Designing a minibinder against a glycerol dehydratase reactivase subunit

The target is a Fusobacterium protein of the glycerol dehydratase reactivase beta/small subunit family, and the sequence used may be a single domain of it. The site combines two strands, the end of a helix and neighboring loops. The binder has 94 residues and faces this surface with its first and third helices. All structures and binding effects described here are computed predictions, and none has been measured.

Target sequence: MDEFIGIHIHINKKIASNSVIKSIFWGIEEEGIPYKTYEIEEGNSDSLGYEASKISRLGVGIGVDDNYITLYYEKLNLGEALFKYKTLSKENILRSLGKNAARLIKGEPFTIPKD

Starting binder: NIKEVKRRLWRRLLDVLLPVRPIVKESSLSIEELEKLLRKKGKEATEEFKKEYKEEEGEEGEVSDEEIDEIAEKIIDNLIEVLKQYYEQNKENQ

A model of the two together, with the target as the first chain:
């Protein structure tokens, strides 16, 4: 049983690049909330983010594949990601997803990226 | 305390307003009509929250109705802006 308390980030094991996820980390770190990454054998961003939100004790999960990054809250159904962005989006967009994962936990208004 | 009130109210409003997203995707309503619906739902949830808070804390609760209304209005504005972006994104995909 996973004893970690924080944001779960489920990353498809086959993802080609680490640079994508650094912007997410920076967003979370700016808000001061712990996160942990898990490499998963199979799944798209939606299934990964959905499952991460169900396993997380704080109910917040992020799913990453080569195409999309999703943010899920535990009460959302599969396919109803709170935010979903292309993996190759601008840094500020990916950073905002990380910030908002933390803000879900903190109970604070979301940052809304412009572009 | 006010920090806990903010957290509880934010969660309440999030849970009330997010389920409207599927309706937005399927609806023929204008963005202005959707905003009115969301504000109505948010206001109703806020009034229920104030009633519950008063029952828990009595009339000498640390946070006033006016403070709760101010907090709620900011939260509702934020969530409506998020839902407007969702609406625009789904309009392009339909």
């Amino acid at each position: 049983m996973d004893e970690f308390i924080g944001i779960h980030i489920h990353i498809n094991k086959k993802i080609a690049s680490n640079s994508v996820i650094k912007s997410i980390f920076w967003g979370i770190e700016e808000e001061g909330i712990p996160y942990k990454t898990y490499e998963i054998e199979e799944g798209n961003s939606d299934s990964l983010g959905y499952e991460a939100s169900k396993i997380s004790r704080l109910g917040v999960g992020i799913g990453v594949d080569d195409n999309y990054i999703t943010l899920y809250y535990e009460k959302l159904n599969l396919g109803e990601a709170l935010f979903k962005y292309k993996t190759l989006s601008k840094e500020n967009i990916l950073r905002s997803l990380g910030k908002n994962a933390a803000r879900l936990i903190k109970g604070e208004p979301f940052t809304i990226p412009k572009d | 305390n006010i920090k806990e009130v903010k957290r509880r109210l934010w969660r309440r409003l999030l849970d009330v307003l997010l389920p409207v997203r599927p309706i937005v995707k399927e609806s023929s309503l204008s963005i202005e009509e959707l905003e009115k619906l969301l504000r109505k739902k948010g206001k109703e949830a806020t009034e229920e929250f104030k009633k519950e808070y008063k029952e828990e804390e009595g009339e000498e609760g640390e946070v006033s109705d006016e403070e709760i209304d101010e907090i709620a209005e900011k939260i509702i504005d934020n969530l409506i802006e998020v839902l407007k972006q969702y609406y625009e994104q789904n309009k392009e995909n339909q």

At the start, the binder's Trp10, Leu14, Asn78, Leu79 and Val82 gather around the target's Phe110, while binder Asp15 forms a salt bridge with target Lys75. Each step edits the working design, the best so far, and is compared with it. Edits always refer to the binder.

The first step, E81V/V82N, is expected to reduce affinity. In the third helix, Glu81 rests against the target's Ile112, and Val82 against its Phe83, Phe110 and Ile112. The variant cannot be placed reliably, so its contacts are unknown. A polar asparagine plausibly suits this greasy patch poorly, though either edit could be responsible. Both are discarded.

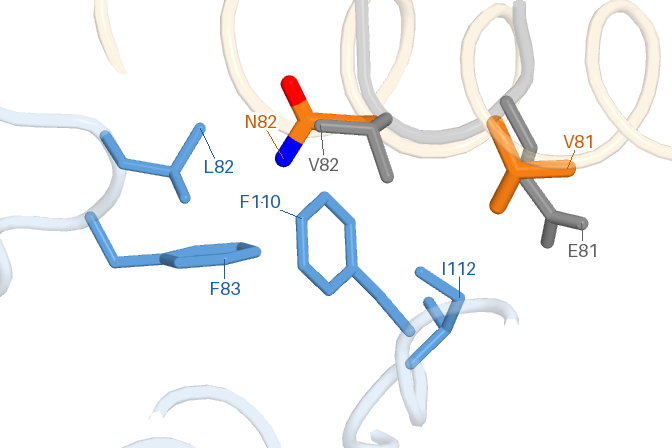
E81V/V82N near target Phe83, Phe110 and Ile112, with old side chains gray, new ones orange and target residues blue. These views use one predicted model apiece and draw its polar contacts as dashes; only those that persist from model to model count as bonds in the text.

With N78Y/E81V, the modelled interaction gets much weaker. Binder Asn78 lies against the target's Pro109 and Phe110 and hydrogen-bonds to the Phe110 backbone. Tyrosine may be too bulky to take over that close polar contact, but no dependable pose emerges to show it. The starting design stays.

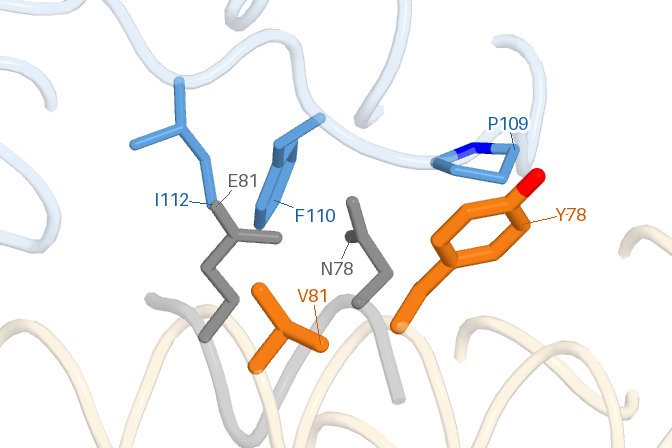
N78Y/E81V beside target Pro109, Phe110 and Ile112.

L14F/L79T is computed to be unfavorable and is dropped. Both leucines touch the target's Phe110, and Leu14, in the first helix, also meets its Tyr73. The variant's placement is uncertain. Enlarging one side chain while making the other smaller and more polar may spoil the fit around Phe110.

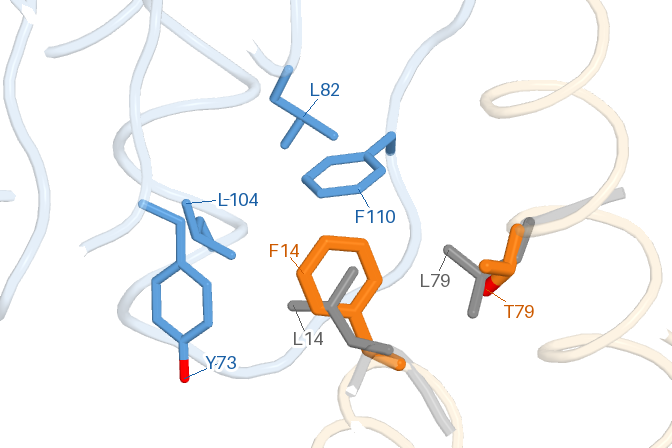
L14F/L79T with target Tyr73 and Phe110.

Next comes W10F/Y86F, and the modelled interface improves. Binder Phe10 keeps tryptophan's packing against the target's Leu104, Gly107, Glu108 and Phe110, while giving up a hydrogen bond to the Glu108 backbone. The smaller ring appears sufficient here. Position 86 has no lasting target contact before or after, so the contacts do not explain the gain. Both edits enter the working design.

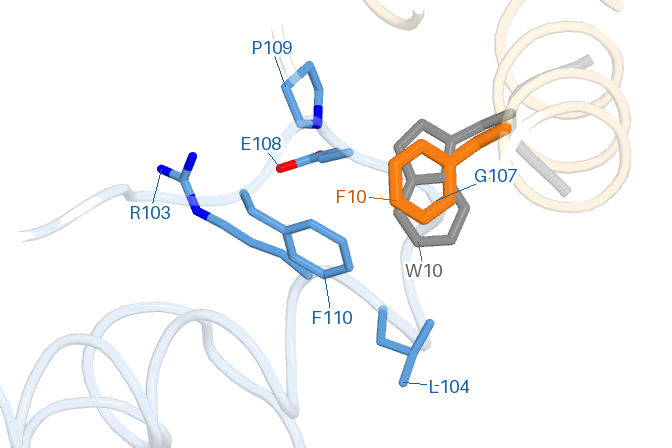
W10F among target Leu104, Gly107, Glu108 and Phe110.

K6T/Q85F is expected to lower affinity. Binder position 6 only grazes the target's Gly107 with either side chain. Phe85 settles against the target's Tyr85 and Ile112, where glutamine merely brushed Ile112 and Pro113, but binder Asn78 loses its packing on Phe110. New packing may come at a price elsewhere, and the pair is set aside.

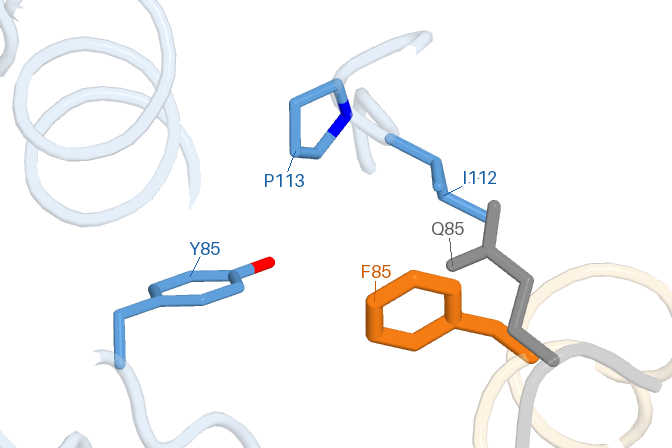
Q85F near target Tyr85, Ile112 and Pro113.

For R11F/K74Y, the modelled interaction gets stronger. Binder position 11 trades a hydrogen bond to the target's Leu104 backbone for ring packing on Leu104 and Gly107. In the third helix, Tyr74 reaches the target's Pro109, which lysine did not steadily touch. Binder Phe10 loses contact with Leu104, and Leu14 with Phe110. Aromatic rings lie well against glycine and proline, so either edit could contribute. Both are kept.

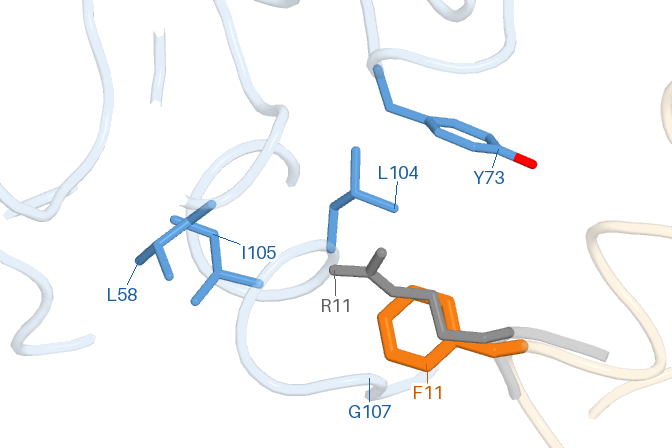
R11F beside target Leu104, Ile105 and Gly107.

The modelled interface deteriorates with F11I/I75M. Binder Ile11 hardly reaches the target's Leu104 and no longer covers Gly107. Met75 skims the target's Gly107 and Pro109, little more than isoleucine did. Losing the broad ring at position 11 is the likelier cause, and the working design is unchanged.

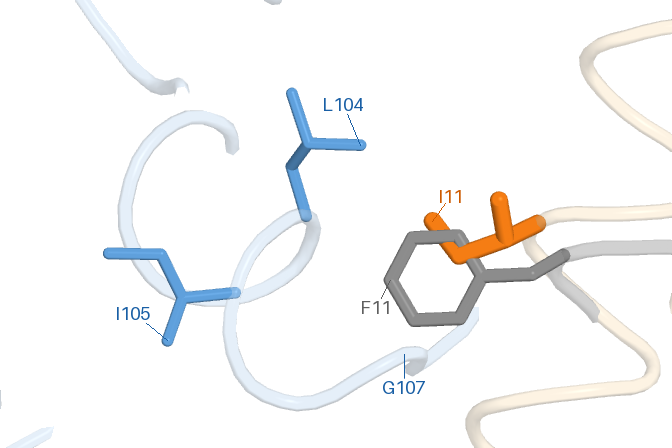
F11I with target Leu104 and Gly107.

L18H/E88K is expected to enhance affinity. Binder position 18 shifts from the target's Leu82 to its Leu76, and Lys88 forms a salt bridge with target Asp115, which glutamate would tend to repel. Binder Gln85 gains packing on target Tyr85, while Val82 leaves Ile112. Charge pairing and histidine's fit beside a partly polar loop are both possible reasons. The pair is carried forward.

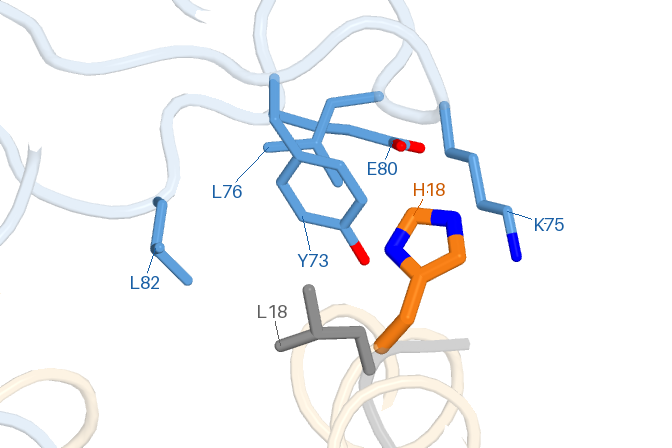
L18H near target Leu76, Glu80 and Leu82.

Y74H/E81A makes the modelled interaction weaker and is not kept. The smaller binder His74 only brushes the target's Pro109, and position 81 remains marginal at Ile112. Binder Val82 regains Ile112, but Arg21 loses its hydrogen bond to the target's Glu80 backbone, and the Lys88 salt bridge disappears. Thinner coverage of the proline may be part of the cost.

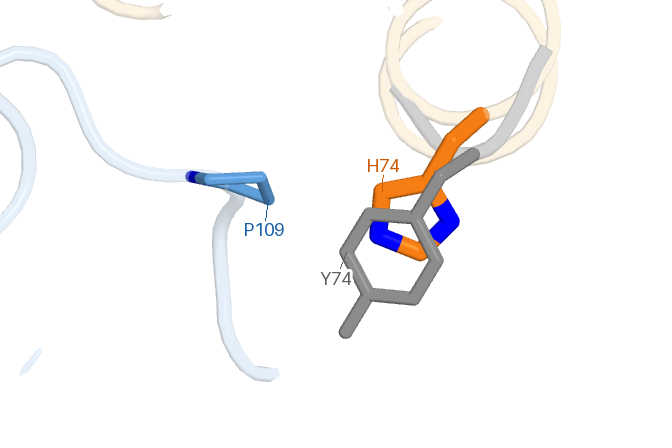
Y74H beside target Pro109.

P22K, a single edit, is computed to be favorable. The binder's proline had no steady partner, whereas lysine lies against the target's Glu80, and binder Lys25 gains a hydrogen bond to the target's Gly79 backbone. A positive side chain suits an acidic neighbor, and removing proline may also let this part of the first helix sit better. Lys22 joins the working design.

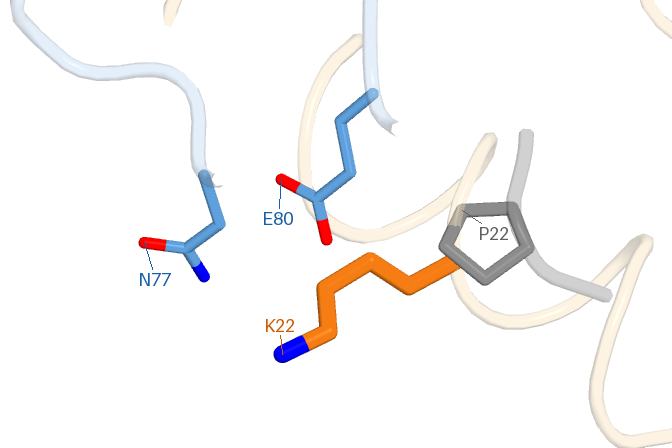
P22K with target Asn77 and Glu80.

E44K/Q89E is expected to reduce affinity sharply. Position 44, in the binder's second helix, makes no steady target contact either way. Binder Gln89 hydrogen-bonds to the target's Lys84 backbone, while Glu89 only grazes Tyr85, perhaps because glutamate lacks the amide hydrogen donor. Binder Glu81 gains Ile112, but Leu14 loses Phe110, and the hydrogen bonds from Arg21 to Glu80 and Gln85 to Tyr85 vanish. Neither edit stays.

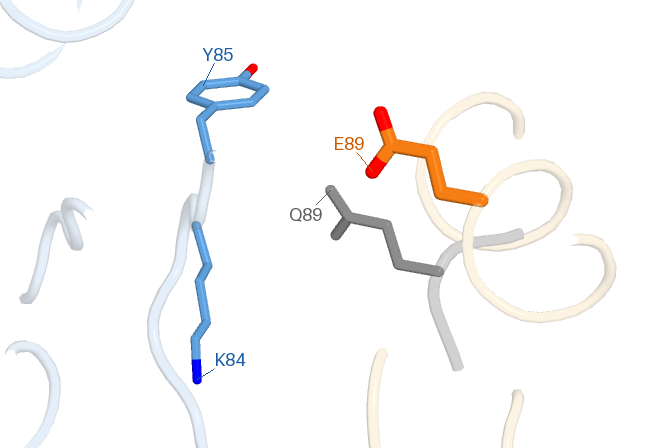
Q89E near target Lys84 and Tyr85.

With F10K alone, the modelled interface deteriorates greatly. Lysine still touches the target's Gly107 and Phe110 and hydrogen-bonds to the Glu108 backbone, but loses the ring's packing on Glu108 and Pro109. Binder Phe11 moves from Gly107 to Tyr73 and Asn78 regains Phe110, while Arg7 loses target Lys106 and Lys25 loses Gly79. A hydrogen bond apparently cannot replace a broad nonpolar face here, so Phe10 remains.

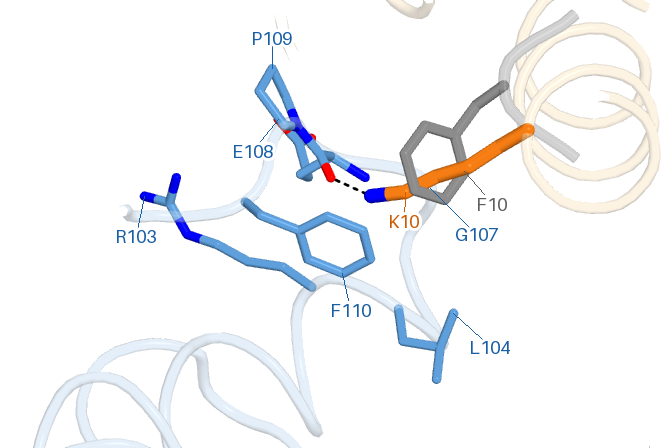
F10K among target Gly107, Glu108, Pro109 and Phe110.

F11M/N78Y is computed to be strongly unfavorable, and is discarded. It removes the binder's ring from target Leu104 and Gly107, and its amide from the Phe110 backbone. No trustworthy pose remains. Tyrosine at 78 has now appeared in two poor variants, which is suggestive, although it is never tested alone.

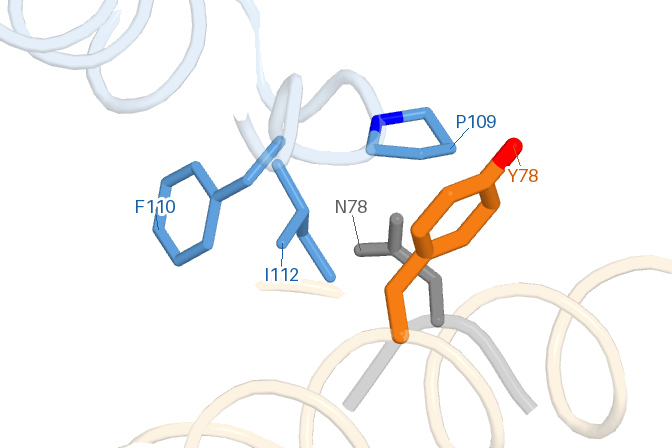
N78Y with target Pro109, Phe110 and Ile112.

The modelled interaction gets far weaker with F10V/L14I. Binder Phe10 spans the target's Gly107 through Phe110, and Leu14 lies against its Tyr73 and Phe110. The replacements have no reliable placement. Both are nonpolar but branch close to the backbone, which may compromise their reach and the helix itself. Both are dropped.

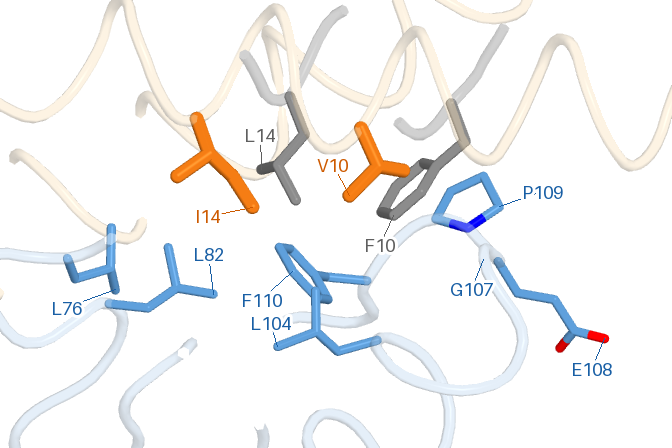
F10V/L14I near target Leu104, Gly107, Pro109 and Phe110.

D15R/Q89F is expected to lower affinity. Binder Asp15 pairs with the target's Lys75, whereas the like-charged arginine finds no steady partner. Phe89 only brushes the target's Lys84 and cannot make glutamine's hydrogen bond. Binder Lys22 also leaves Glu80. The lost polar contacts offer a plausible explanation, and the working design stands.

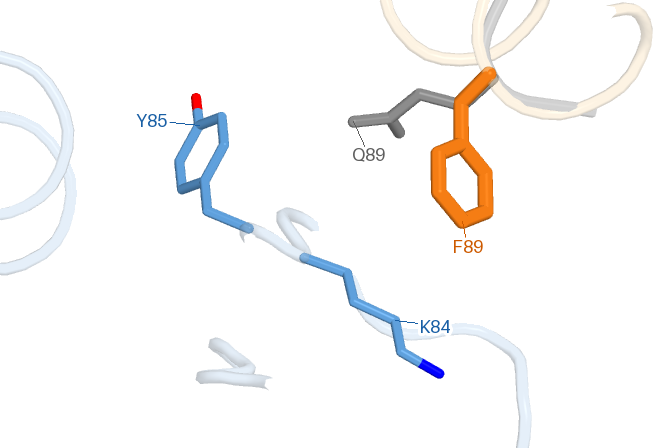
Q89F beside target Lys84 and Tyr85.

Under K22R/N78F, the modelled interface deteriorates severely, and the variant cannot be positioned with confidence. Arginine preserves the positive charge that binder Lys22 brings to target Glu80, while phenylalanine removes the side chain that bonds to the Phe110 backbone. Suspicion therefore falls on position 78, in line with the tyrosine variants. Neither edit is adopted.

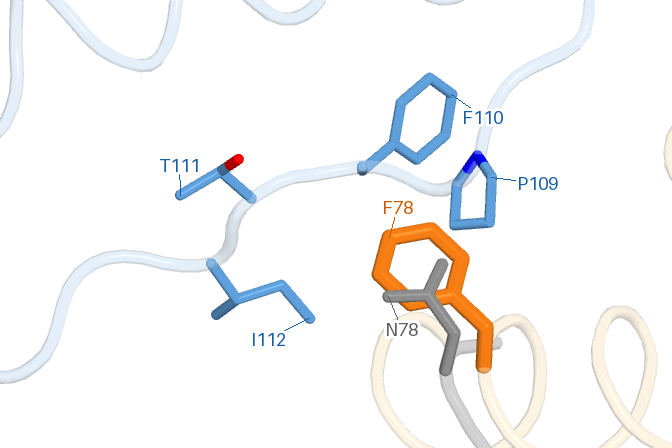
N78F near target Pro109, Phe110 and Ile112.

R21Q/Q89E is computed to be unfavorable. Binder Arg21 hydrogen-bonds to the backbone of the target's Glu80 and Ala81 and lies against Leu82, but the shorter glutamine only skims Leu82. Glu89 again loses the Lys84 bond, and binder Lys22 parts from Glu80. Both edges of the interface seem to loosen, and the pair is rejected.

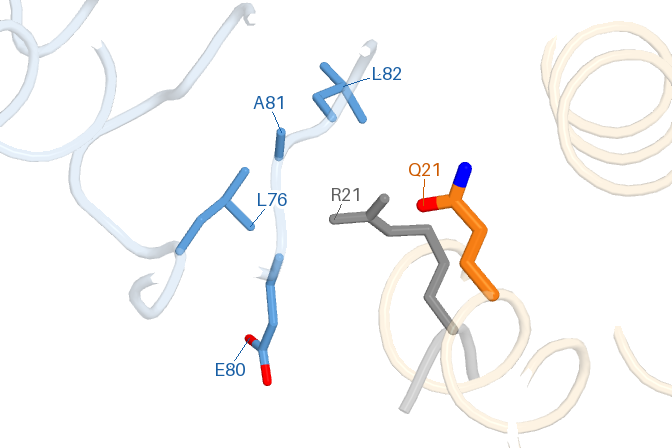
R21Q with target Glu80, Ala81 and Leu82.

R7P/F11L is expected to reduce affinity greatly. Binder Arg7 rests on the target's Lys106, and Phe11 on its Leu104 and Gly107. The new contacts are unknown because the pose is unreliable. Proline may distort the first helix, and leucine lacks a flat ring. The edits are not retained.

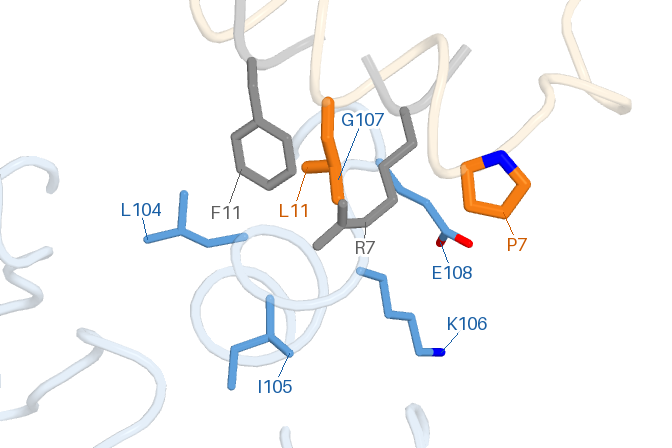
R7P/F11L laid onto the earlier design's pose, near target Leu104, Lys106 and Gly107.

F10I/K88V leaves the modelled interaction much weaker, without a credible pose, and is discarded. Binder Lys88 by now only grazes the target's Asp115, whereas Phe10 covers Gly107 through Phe110. Losing that ring is the likelier cause, consistent with the lysine and valine results at position 10.

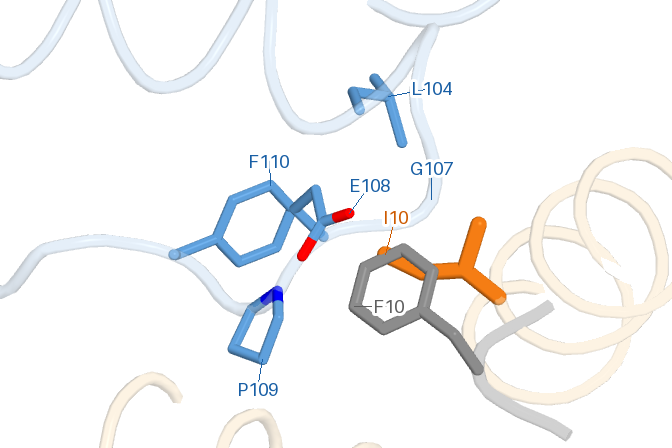
F10I among target Gly107, Glu108, Pro109 and Phe110.

The best design overall is the one reached with P22K, carrying W10F/R11F/L18H/P22K/K74Y/Y86F/E88K. Its predicted affinity is far better than that of the start, and its interface is modelled with confidence.

Final binder: NIKEVKRRLFFRLLDVLHPVRKIVKESSLSIEELEKLLRKKGKEATEEFKKEYKEEEGEEGEVSDEEIDEIAEYIIDNLIEVLKQFYKQNKENQ

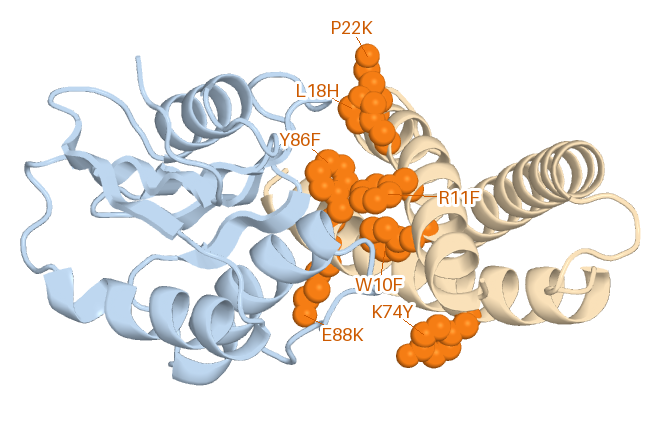
The whole final complex, with the target pale blue, the binder pale orange and side chains that differ from the start as orange spheres.

The predictions favor a binder that covers the target's stretch from Leu104 to Phe110 with aromatic rings: phenylalanine at 10 and 11, and tyrosine at 74 against Pro109. Binder Leu14, Leu79 and Val82 supply nonpolar packing on the target's Tyr73, Phe110 and Phe83, and the compact, polar Asn78 bonds to the Phe110 backbone.

Around this center, they favor matched polar side chains. Binder Asp15 pairs with target Lys75, while His18, Arg21, Lys22 and Lys25 engage the loop around target Glu80. Binder Gln85 and Gln89 hydrogen-bond to the target's Tyr85 and Lys84 backbone. Since most edits come in pairs, individual roles are largely inferred. The changes to avoid, on these predictions, are losing the rings at 10 or 11, placing a ring at 78, introducing proline at 7, and removing the salt bridge or backbone hydrogen bonds made by positions 15, 21 and 89.